Researcher: The surface this nanobody covers is a patch of helices, with neighbouring loops and a bit of strand, on a putative ABC transporter ATP-binding protein from Actinomycetes.

The target sequence is: MSLALHGVTFRYDRHGPDVLQDVNLQVAPGRVVGLMAPSGGGKSTLLRIAALLLTPSAGEVSVCGQPVTATGYRVPAVLRRRTSLVAQSPRAATNPRFTLRHIVAEPLCSAAGQLRVDPRRHEERIAELADRVRLSADLLDRHPHQVSDGQLQRAALARALALRPALLLCDEPTAMLDAPTTAVIMRALSDEAGSGAAVLIAAHDRPLLTAVADEVLELGNH

The starting nanobody is: EVQLLESGGGLVQAGDSLRLSCAASGRTSSINSMGWFRQAPGKEREFVAAINLAFGWTYYADSVKGRFTISRDNAKNTVYLQMNSLKPEDTAIYYCAARGGFRGNFRGWLGGDSYWGQGTQVTVSS

Co-folded model of the target and the binder:
Amino acid sequence: MSLALHGVTFRYDRHGPDVLQDVNLQVAPGRVVGLMAPSGGGKSTLLRIAALLLTPSAGEVSVCGQPVTATGYRVPAVLRRRTSLVAQSPRAATNPRFTLRHIVAEPLCSAAGQLRVDPRRHEERIAELADRVRLSADLLDRHPHQVSDGQLQRAALARALALRPALLLCDEPTAMLDAPTTAVIMRALSDEAGSGAAVLIAAHDRPLLTAVADEVLELGNH
Amino acid sequence: EVQLLESGGGLVQAGDSLRLSCAASGRTSSINSMGWFRQAPGKEREFVAAINLAFGWTYYADSVKGRFTISRDNAKNTVYLQMNSLKPEDTAIYYCAARGGFRGNFRGWLGGDSYWGQGTQVTVSS
């Protein structure tokens, strides 16, 4: 399994209410799993736990067949490179001083041990990624304030695909986007699963999820 | 349960066209993708074409691109395979397949969570 959650429980406050309670979820290679929850029902919290950004209060997390208790920078680099997260807000998740080309290149440069983001060493991969998300070469040279939210989210998606992750986690990746942009993003996610990735998509739009997911799970049955 | 009913196979000459149909019945609200696979004697079942029923995305094997067209009529729960410029190499049993979710790894459709029709023979003579 590329992702396995067993009995995952989470609370922000030791004495507060559970945000997640006894969550069990598995995502196999090459599959798309949809995740539904009410607004505020813990979808983002679950994805942060799966991305190894939060430690669960109870239960176990396994990524790429390995039980993991570390979070953040303590996660082994080989495992960090095999997972990616697409955030709901692309403007909050991108450096506004980078061009879209630099945003897409960032993980490629980091994995290569480069001290600076230099897209020139990765031109062929960047062009391939841009094509996958329908970004024109002209848009790659723009900054975030010069593009729509949908164009920026497609750049953030290209960034998330750059290292060919085994596990792709998406937190409402098409929220507030128009129908044509939604179709581009959803096709890119579906095609990545077709290439063998495990994909987990959190959204509140059940028809959207059922169109691409192998199964749809409900979160928040407490 | 979903049942798939195929029609339109037959014997034709090289260069001819055929149109295959596959009608889905039963719990059709649970399917979001349909496609066509084929199997020639002594060969493995191979992907031909697929369509995502929600978005209308179409996919083709390289060997049939430009000659075959998959289409859908969602009101009838039916997909079609228009096969033009047929070659003797297209001779096979053609199977309709359906899935609950869409999967771009078409070999994965063979893995046991797909619904299958009985197959229809297409024979192309030279």
């Amino acid at each position: 399994m590329s992702l396995a959650l067993h009995g995952v429980t989470f609370r922000y406050d030791r004495h507060g209410p559970d945000v997640l309670q006894d969550v069990n979820l598995q995502v196999a290679p090459g599959r798309v799993v949809g995740l539904m929850a009410p607004s505020g029902g813990g979808k983002s919290t679950l994805l942060r736990i799966a991305a190894l950004l939060l430690t669960p209060s109870a239960g176990e997390v396994s990524v790429c067949g390995q039980p993991v208790t570390a979070t953040g920078y303590r996660v082994p680099a080989v495992l960090r490179r095999r997972t990616s997260l697409v955030a709901q807000s692309p403007r909050a998740a991108t450096n506004p001083r980078f061009t879209l080309r630099h945003i897409v290149a960032e993980p490629l440069c980091s994995a290569a041990g480069q001290l600076r983001v230099d897209p020139r060493r990765h031109e062929e991969r960047i062009a391939e990624l841009a094509d996958r998300v329908r970004l024109s070469a002209d848009l790659l040279d723009r900054h975030p304030h010069q593009v729509s939210d949908g164009q920026l989210q497609r750049a953030a998606l290209a960034r998330a695909l750059a290292l060919r992750p085994a596990l792709l986690l998406c937190d409402e990746p098409t929220a507030m986007l128009d129908a044509p942009t939604t179709a581009v993003i959803m096709r890119a996610l579906s095609d990545e699963a077709g290439s063998g990735a495990a994909v987990l998509i959190a959204a509140h739009d059940r028809p959207l999820l059922t169109a691409v997911a192998d199964e749809v799970l409900e979160l928040g049955n407490h | 349960e979903v049942q798939l009913l195929e029609s339109g196979g037959g014997l034709v000459q090289a260069g001819d066209s055929l149109r295959l149909s596959c009608a889905a019945s039963g719990r059709t609200s649970s399917i979001n993708s349909m496609g066509w696979f084929r199997q020639a004697p002594g060969k493995e079942r191979e992907f031909v074409a697929a369509i995502n029923l929600a978005f209308g995305w179409t996919y083709y094997a390289d060997s049939v691109k430009g000659r075959f067209t998959i289409s859908r009529d969602n009101a009838k729960n039916t997909v079609y395979l228009q096969m033009n410029s047929l070659k003797p190499e297209d001779t096979a049993i053609y199977y309709c397949a359906a899935r609950g979710g869409f999967r771009g790894n078409f070999r994965g459709w063979l893995g046991g969570d797909s619904y299958w029709g009985q197959g229809t023979q297409v024979t192309v003579s030279s």

How do they meet?

Modeller: The binder's CDR2 lies over a largely hydrophobic helical face, CDR1 touches its edge, and CDR3 reaches the target's R31 and D214. Numbering is sequential along each chain and follows no antibody scheme. Every structure here, and every verdict on binding, is computed rather than measured.

Researcher: What does F55Y+T58S+D113Y do to the binder?

Modeller: F55 rests against the target's A183, M186, A211 and V212, T58 grazes R187, and D113 forms a salt bridge with R31. The mutant scores far below the starting design, which remains the incumbent, our best so far. No reliable bound arrangement emerges. Losing the salt bridge or putting a hydroxyl into a nonpolar patch could be responsible.

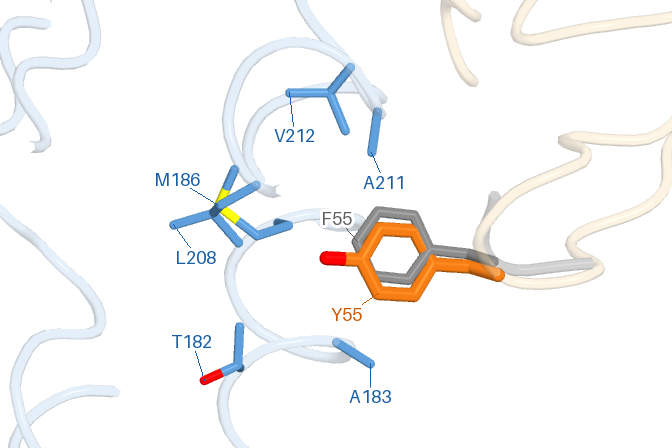
F55Y is shown by target A183, M186, A211 and V212, with the old side chain gray, the new one orange and target residues blue. Throughout, dashed lines are the polar contacts of just the one model drawn; the text goes by what most predictions agree on, which may be fewer bonds.

Researcher: And A54I+Y59F+N105K?

Modeller: A54 touches the target's A211, Y59 hydrogen-bonds to R187 and D191, and N105 brushes G194. The modelled interface deteriorates sharply, leaving the binder's placement uncertain. Phenylalanine lacks tyrosine's hydrogen-bonding hydroxyl, a plausible cost, though the other substitutions may contribute.

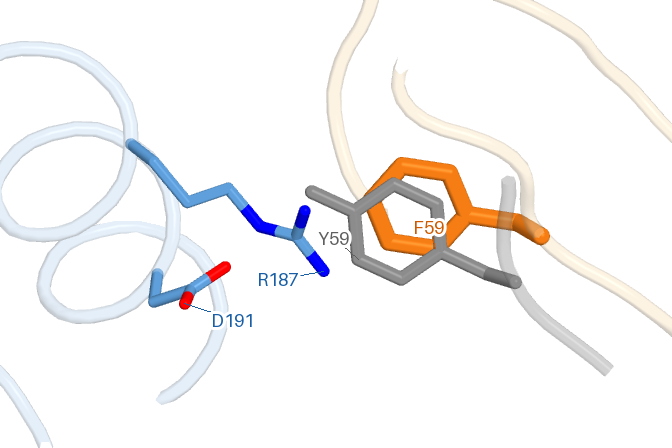
Y59F is shown beside target R187 and D191.

Researcher: What about R99W+F102I, in CDR3?

Modeller: R99 pairs with the target's D214 while lying near the similarly charged R31, and F102 lightly touches S190, A211 and V212. This is a much poorer predicted binder, with no dependable geometry. Tryptophan removes a possible repulsion but also the salt bridge, which may matter more.

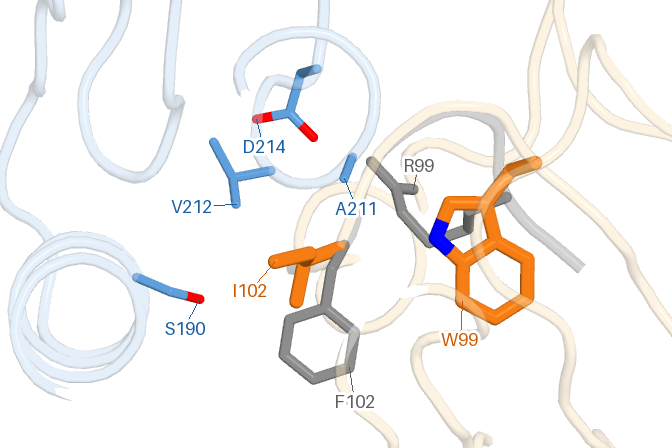
R99W+F102I is shown with target S190, A211, V212 and D214.

Researcher: How does F55V+Y59K+G104P+N105A fare?

Modeller: F55 covers the hydrophobic patch, Y59 bonds to the target's R187 and D191, and G104 and N105 skim its G194. The set is predicted to be strongly deleterious, and the new contacts cannot be trusted. Valine may cover too little surface, lysine may repel R187, and proline may constrain the loop.

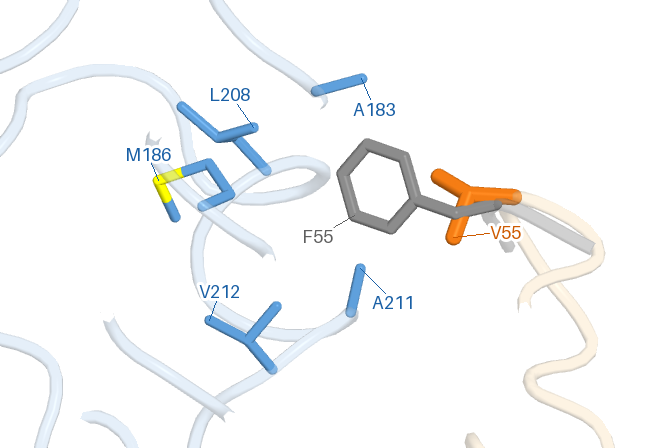
F55V is overlaid on the earlier design's pose, near target A183, M186, A211 and V212.

Researcher: And W57S+R103W+G104S+N105R?

Modeller: W57 lies against the target's M186, R187 and V212, R103 leans on R31 despite their shared charge, and G104 and N105 just reach G194. The mutant scores well below the incumbent and finds no convincing fit. I suspect the loss of the broad ring at 57, but the effects cannot be separated.

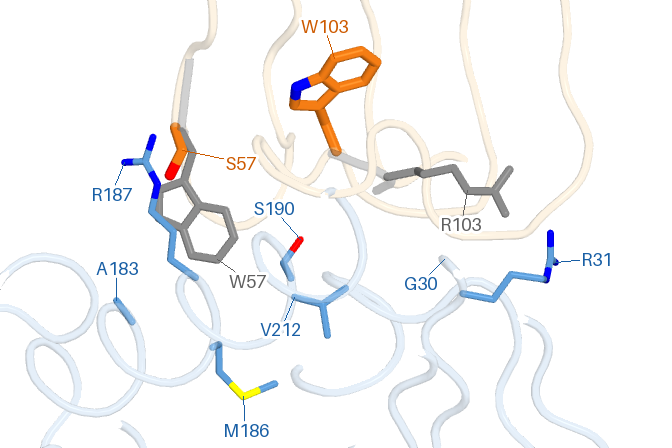
W57S+R103W is overlaid on the earlier design's pose, near target R31, M186, R187 and V212.

Researcher: What happens with F55H+Y59W?

Modeller: F55 sits among the target's nonpolar side chains, and Y59 links to its R187 and D191. Predicted binding is far poorer, with no clear docking position. Aromatic rings alone seem insufficient: histidine is more polar than phenylalanine, and tryptophan cannot reproduce tyrosine's hydroxyl.

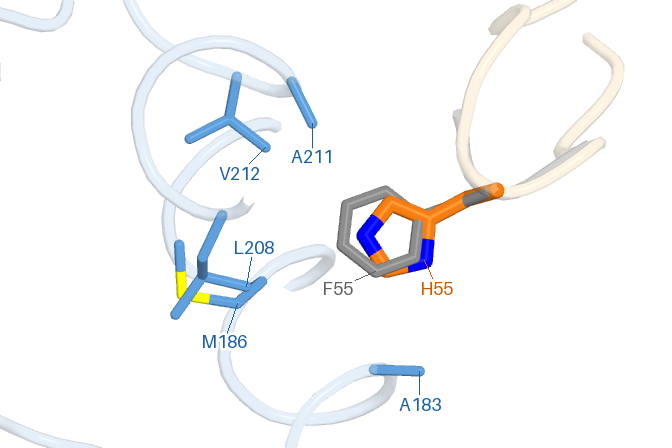
F55H is overlaid on the earlier design's pose, beside target M186, L208 and A211.

Researcher: And F55L+Y59H+D113N?

Modeller: The same CDR2 contacts are involved, along with D113's bridge to the target's R31. The modelled interface deteriorates greatly and cannot be placed with confidence. Leucine is smaller, histidine has less reach and asparagine is uncharged, so packing and polar contacts may weaken together.

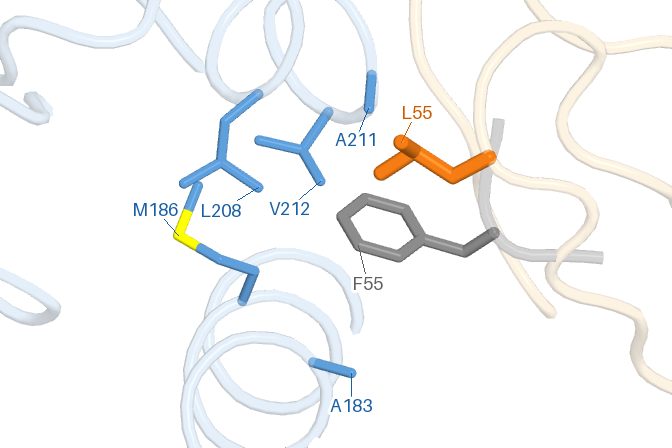
F55L is shown among target A183, M186, L208, A211 and V212.

Researcher: What comes of A54K+R103N+D113E?

Modeller: A54 contacts the target's A211, R103 crowds its positive R31, and D113 pairs with that same arginine. This mutant scores above the incumbent and replaces it, so all three substitutions carry forward.

K54 still touches A211. N103 hydrogen-bonds to the target's G30 backbone and to D214, while E113 keeps the R31 bridge, although near the negative D214. Binder F102 gains a backbone hydrogen bond with A211, and F55 loses contact with V212. Exchanging a repulsive charge for a neutral hydrogen-bonding group at 103 is a plausible explanation, but that change is not isolated.

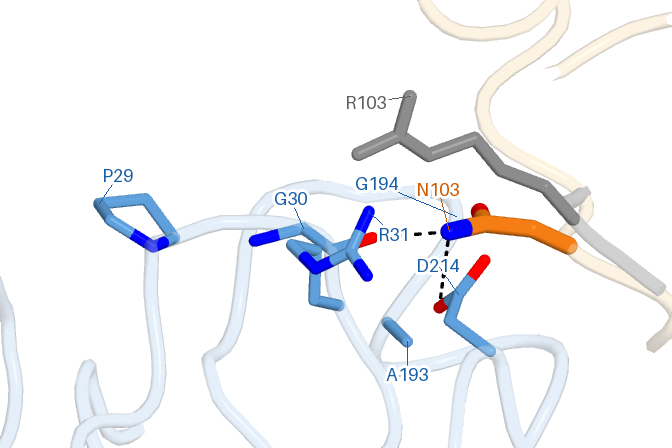
R103N is shown with target G30, R31 and D214.

Researcher: From there, what does W57Y+R99Y+F102W do?

Modeller: W57 covers the target's M186, R187 and V212, R99 bridges to D214, and F102 has its backbone bond to A211. The combination is predicted to be highly deleterious, yielding no trustworthy complex. A smaller ring at 57, the missing charge at 99 or extra bulk at 102 could each contribute.

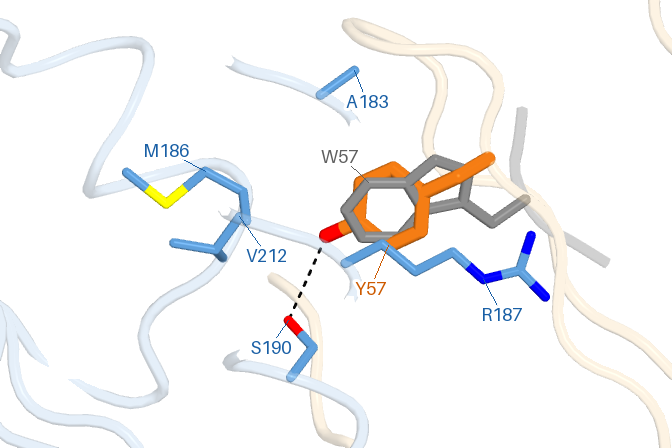
W57Y is shown against target M186, R187 and V212.

Researcher: And Y59E+R99S?

Modeller: Y59 hydrogen-bonds to the target's R187 and D191 and also rests on the latter, while R99 pairs with D214. The mutant scores far below the incumbent, its placement unresolved. Glutamate may be repelled by D191, and serine cannot form a salt bridge.

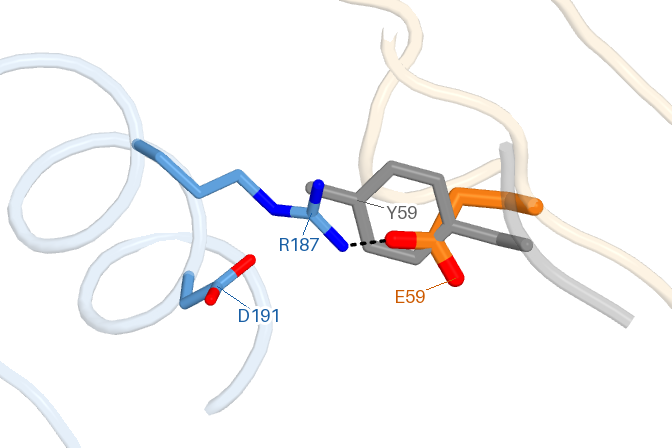
Y59E is shown next to target R187 and D191.

Researcher: How about N32S+F102M?

Modeller: N32, in CDR1, bonds to the backbone of the target's T210 and touches A211, whose backbone bonds to that of F102. This is a better predicted binder and becomes the incumbent.

S32 preserves the asparagine's contacts, and M102 only grazes the target's S190 and V212. Binder G101 gains a backbone bond with target A213, and E113 is no longer close to D214. However, the hydrogen bonds from Y59 to R187 and from N103 to D214 disappear. CDR3 may settle differently, but these contacts do not clearly explain the gain.

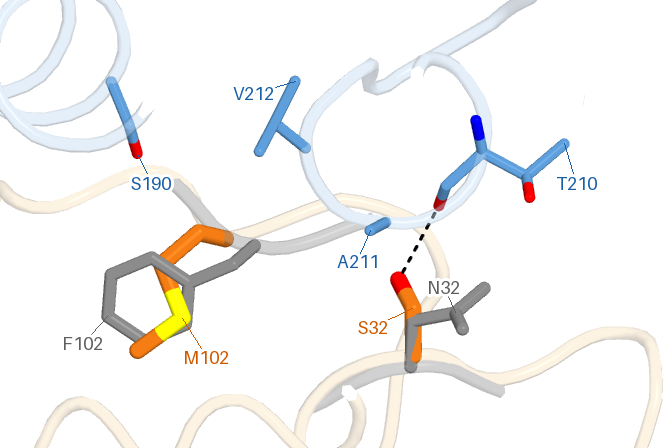
N32S+F102M is shown with target S190, T210, A211 and V212.

Researcher: What about G104S+R107D+G108R+S114A?

Modeller: G104 brushes the target's S190 and G194, and the others make no lasting contact. The modelled interface improves, and this mutant takes over as incumbent.

S104 hydrogen-bonds to the target's D191. R108 comes near the like-charged R31, while D107 and A114 have no stable target partner. In CDR2, K54 gains packing against target P207, F55 against M186 and Y59 against R187, though G101 in CDR3 loses its backbone bond. The serine's bond and the added packing may explain the result. Still, G104S also appears in the much poorer mutant containing W57S, so it guarantees nothing.

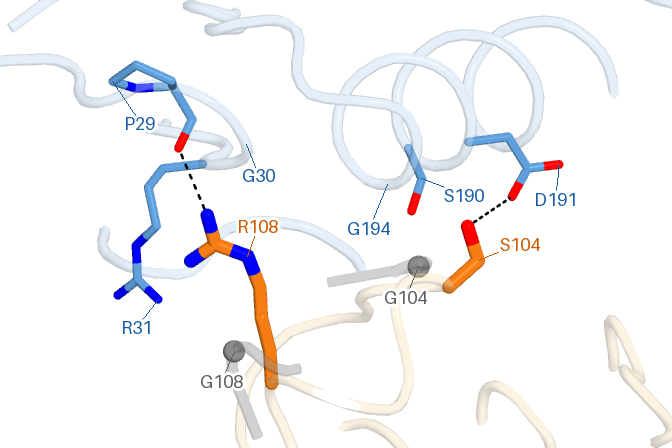
G104S+G108R is shown near target R31, S190, D191 and G194.

Researcher: And S32N+K54A+R108A+E113D?

Modeller: S32 contacts the target's T210 and A211, K54 lies along P207, L208 and A211, R108 is near R31, and E113 bridges to R31. The mutant is a far poorer predicted binder, so the incumbent stays.

N32 keeps the serine's contacts and D113 keeps the bridge, but A54 reaches only A211 and A108 has no steady partner. Binder M102 also loses a backbone bond to target V212 that it makes in the incumbent. Lysine's long hydrocarbon stem may supply packing that alanine cannot, although the other changes could matter too.

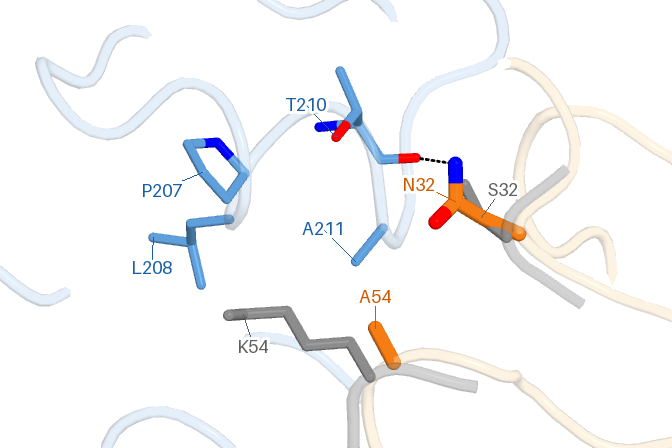
S32N+K54A is shown with target P207, L208, T210 and A211.

Researcher: What does N52T+R108S do?

Modeller: N52 hydrogen-bonds to the backbone of the target's A211, and R108 neighbours R31. The pair is predicted to be strongly deleterious and is not kept.

Neither new residue holds a target contact, and packing is lost between K54 and target P207, F55 and M186, and Y59 and D191. Threonine may be too short for the backbone bond, loosening CDR2. Both mutants that replace R108 score far lower despite removing a like-charge pairing, but neither isolates it, and its contacts suggest no clear benefit.

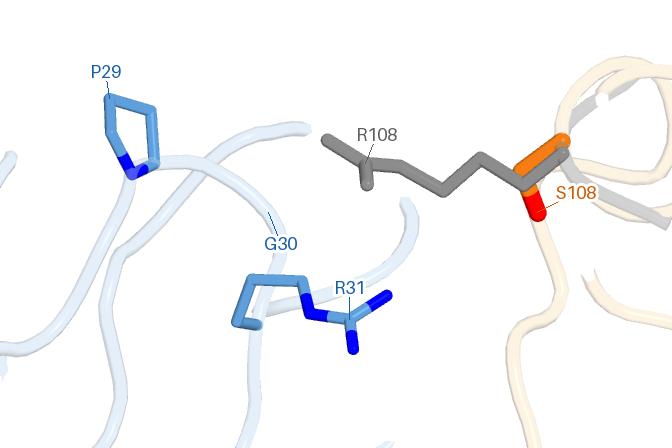
R108S is shown beside target P29, G30 and R31.

Researcher: Which design is best overall?

Modeller: The incumbent carrying N32S+A54K+F102M+R103N+G104S+R107D+G108R+D113E+S114A. It scores far above the start, and its interface is confidently predicted.

Its sequence is: EVQLLESGGGLVQAGDSLRLSCAASGRTSSISSMGWFRQAPGKEREFVAAINLKFGWTYYADSVKGRFTISRDNAKNTVYLQMNSLKPEDTAIYYCAARGGMNSNFDRWLGGEAYWGQGTQVTVSS

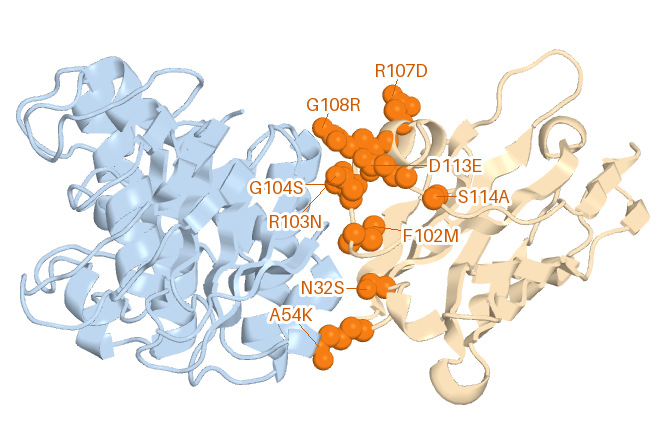
The whole final complex is shown with the target pale blue, the binder pale orange and side chains that differ from the start as orange spheres.

Researcher: So what does this target want from a binder?

Modeller: The predictions favor large hydrophobic rings, F55 and W57, over the target's A183, M186, L208, A211 and V212, with a long side chain such as K54 reaching P207. Around that core they favor neutral hydrogen-bonding groups: S32, N52 and N103 to the target backbone at T210, A211 and G30 respectively, and Y59 and S104 to D191. The backbones of binder T58 and M102 add bonds to R187 and V212. The favored salt bridges put a positive R99 opposite the target's D214 and an acid at 113 opposite its R31.

They disfavor smaller or more polar residues at 55 and 57, replacing N52 or Y59, and removing either salt bridge, and they suggest caution about trimming K54 or R108. Every mutant combines several substitutions, so these preferences for individual positions remain inferences.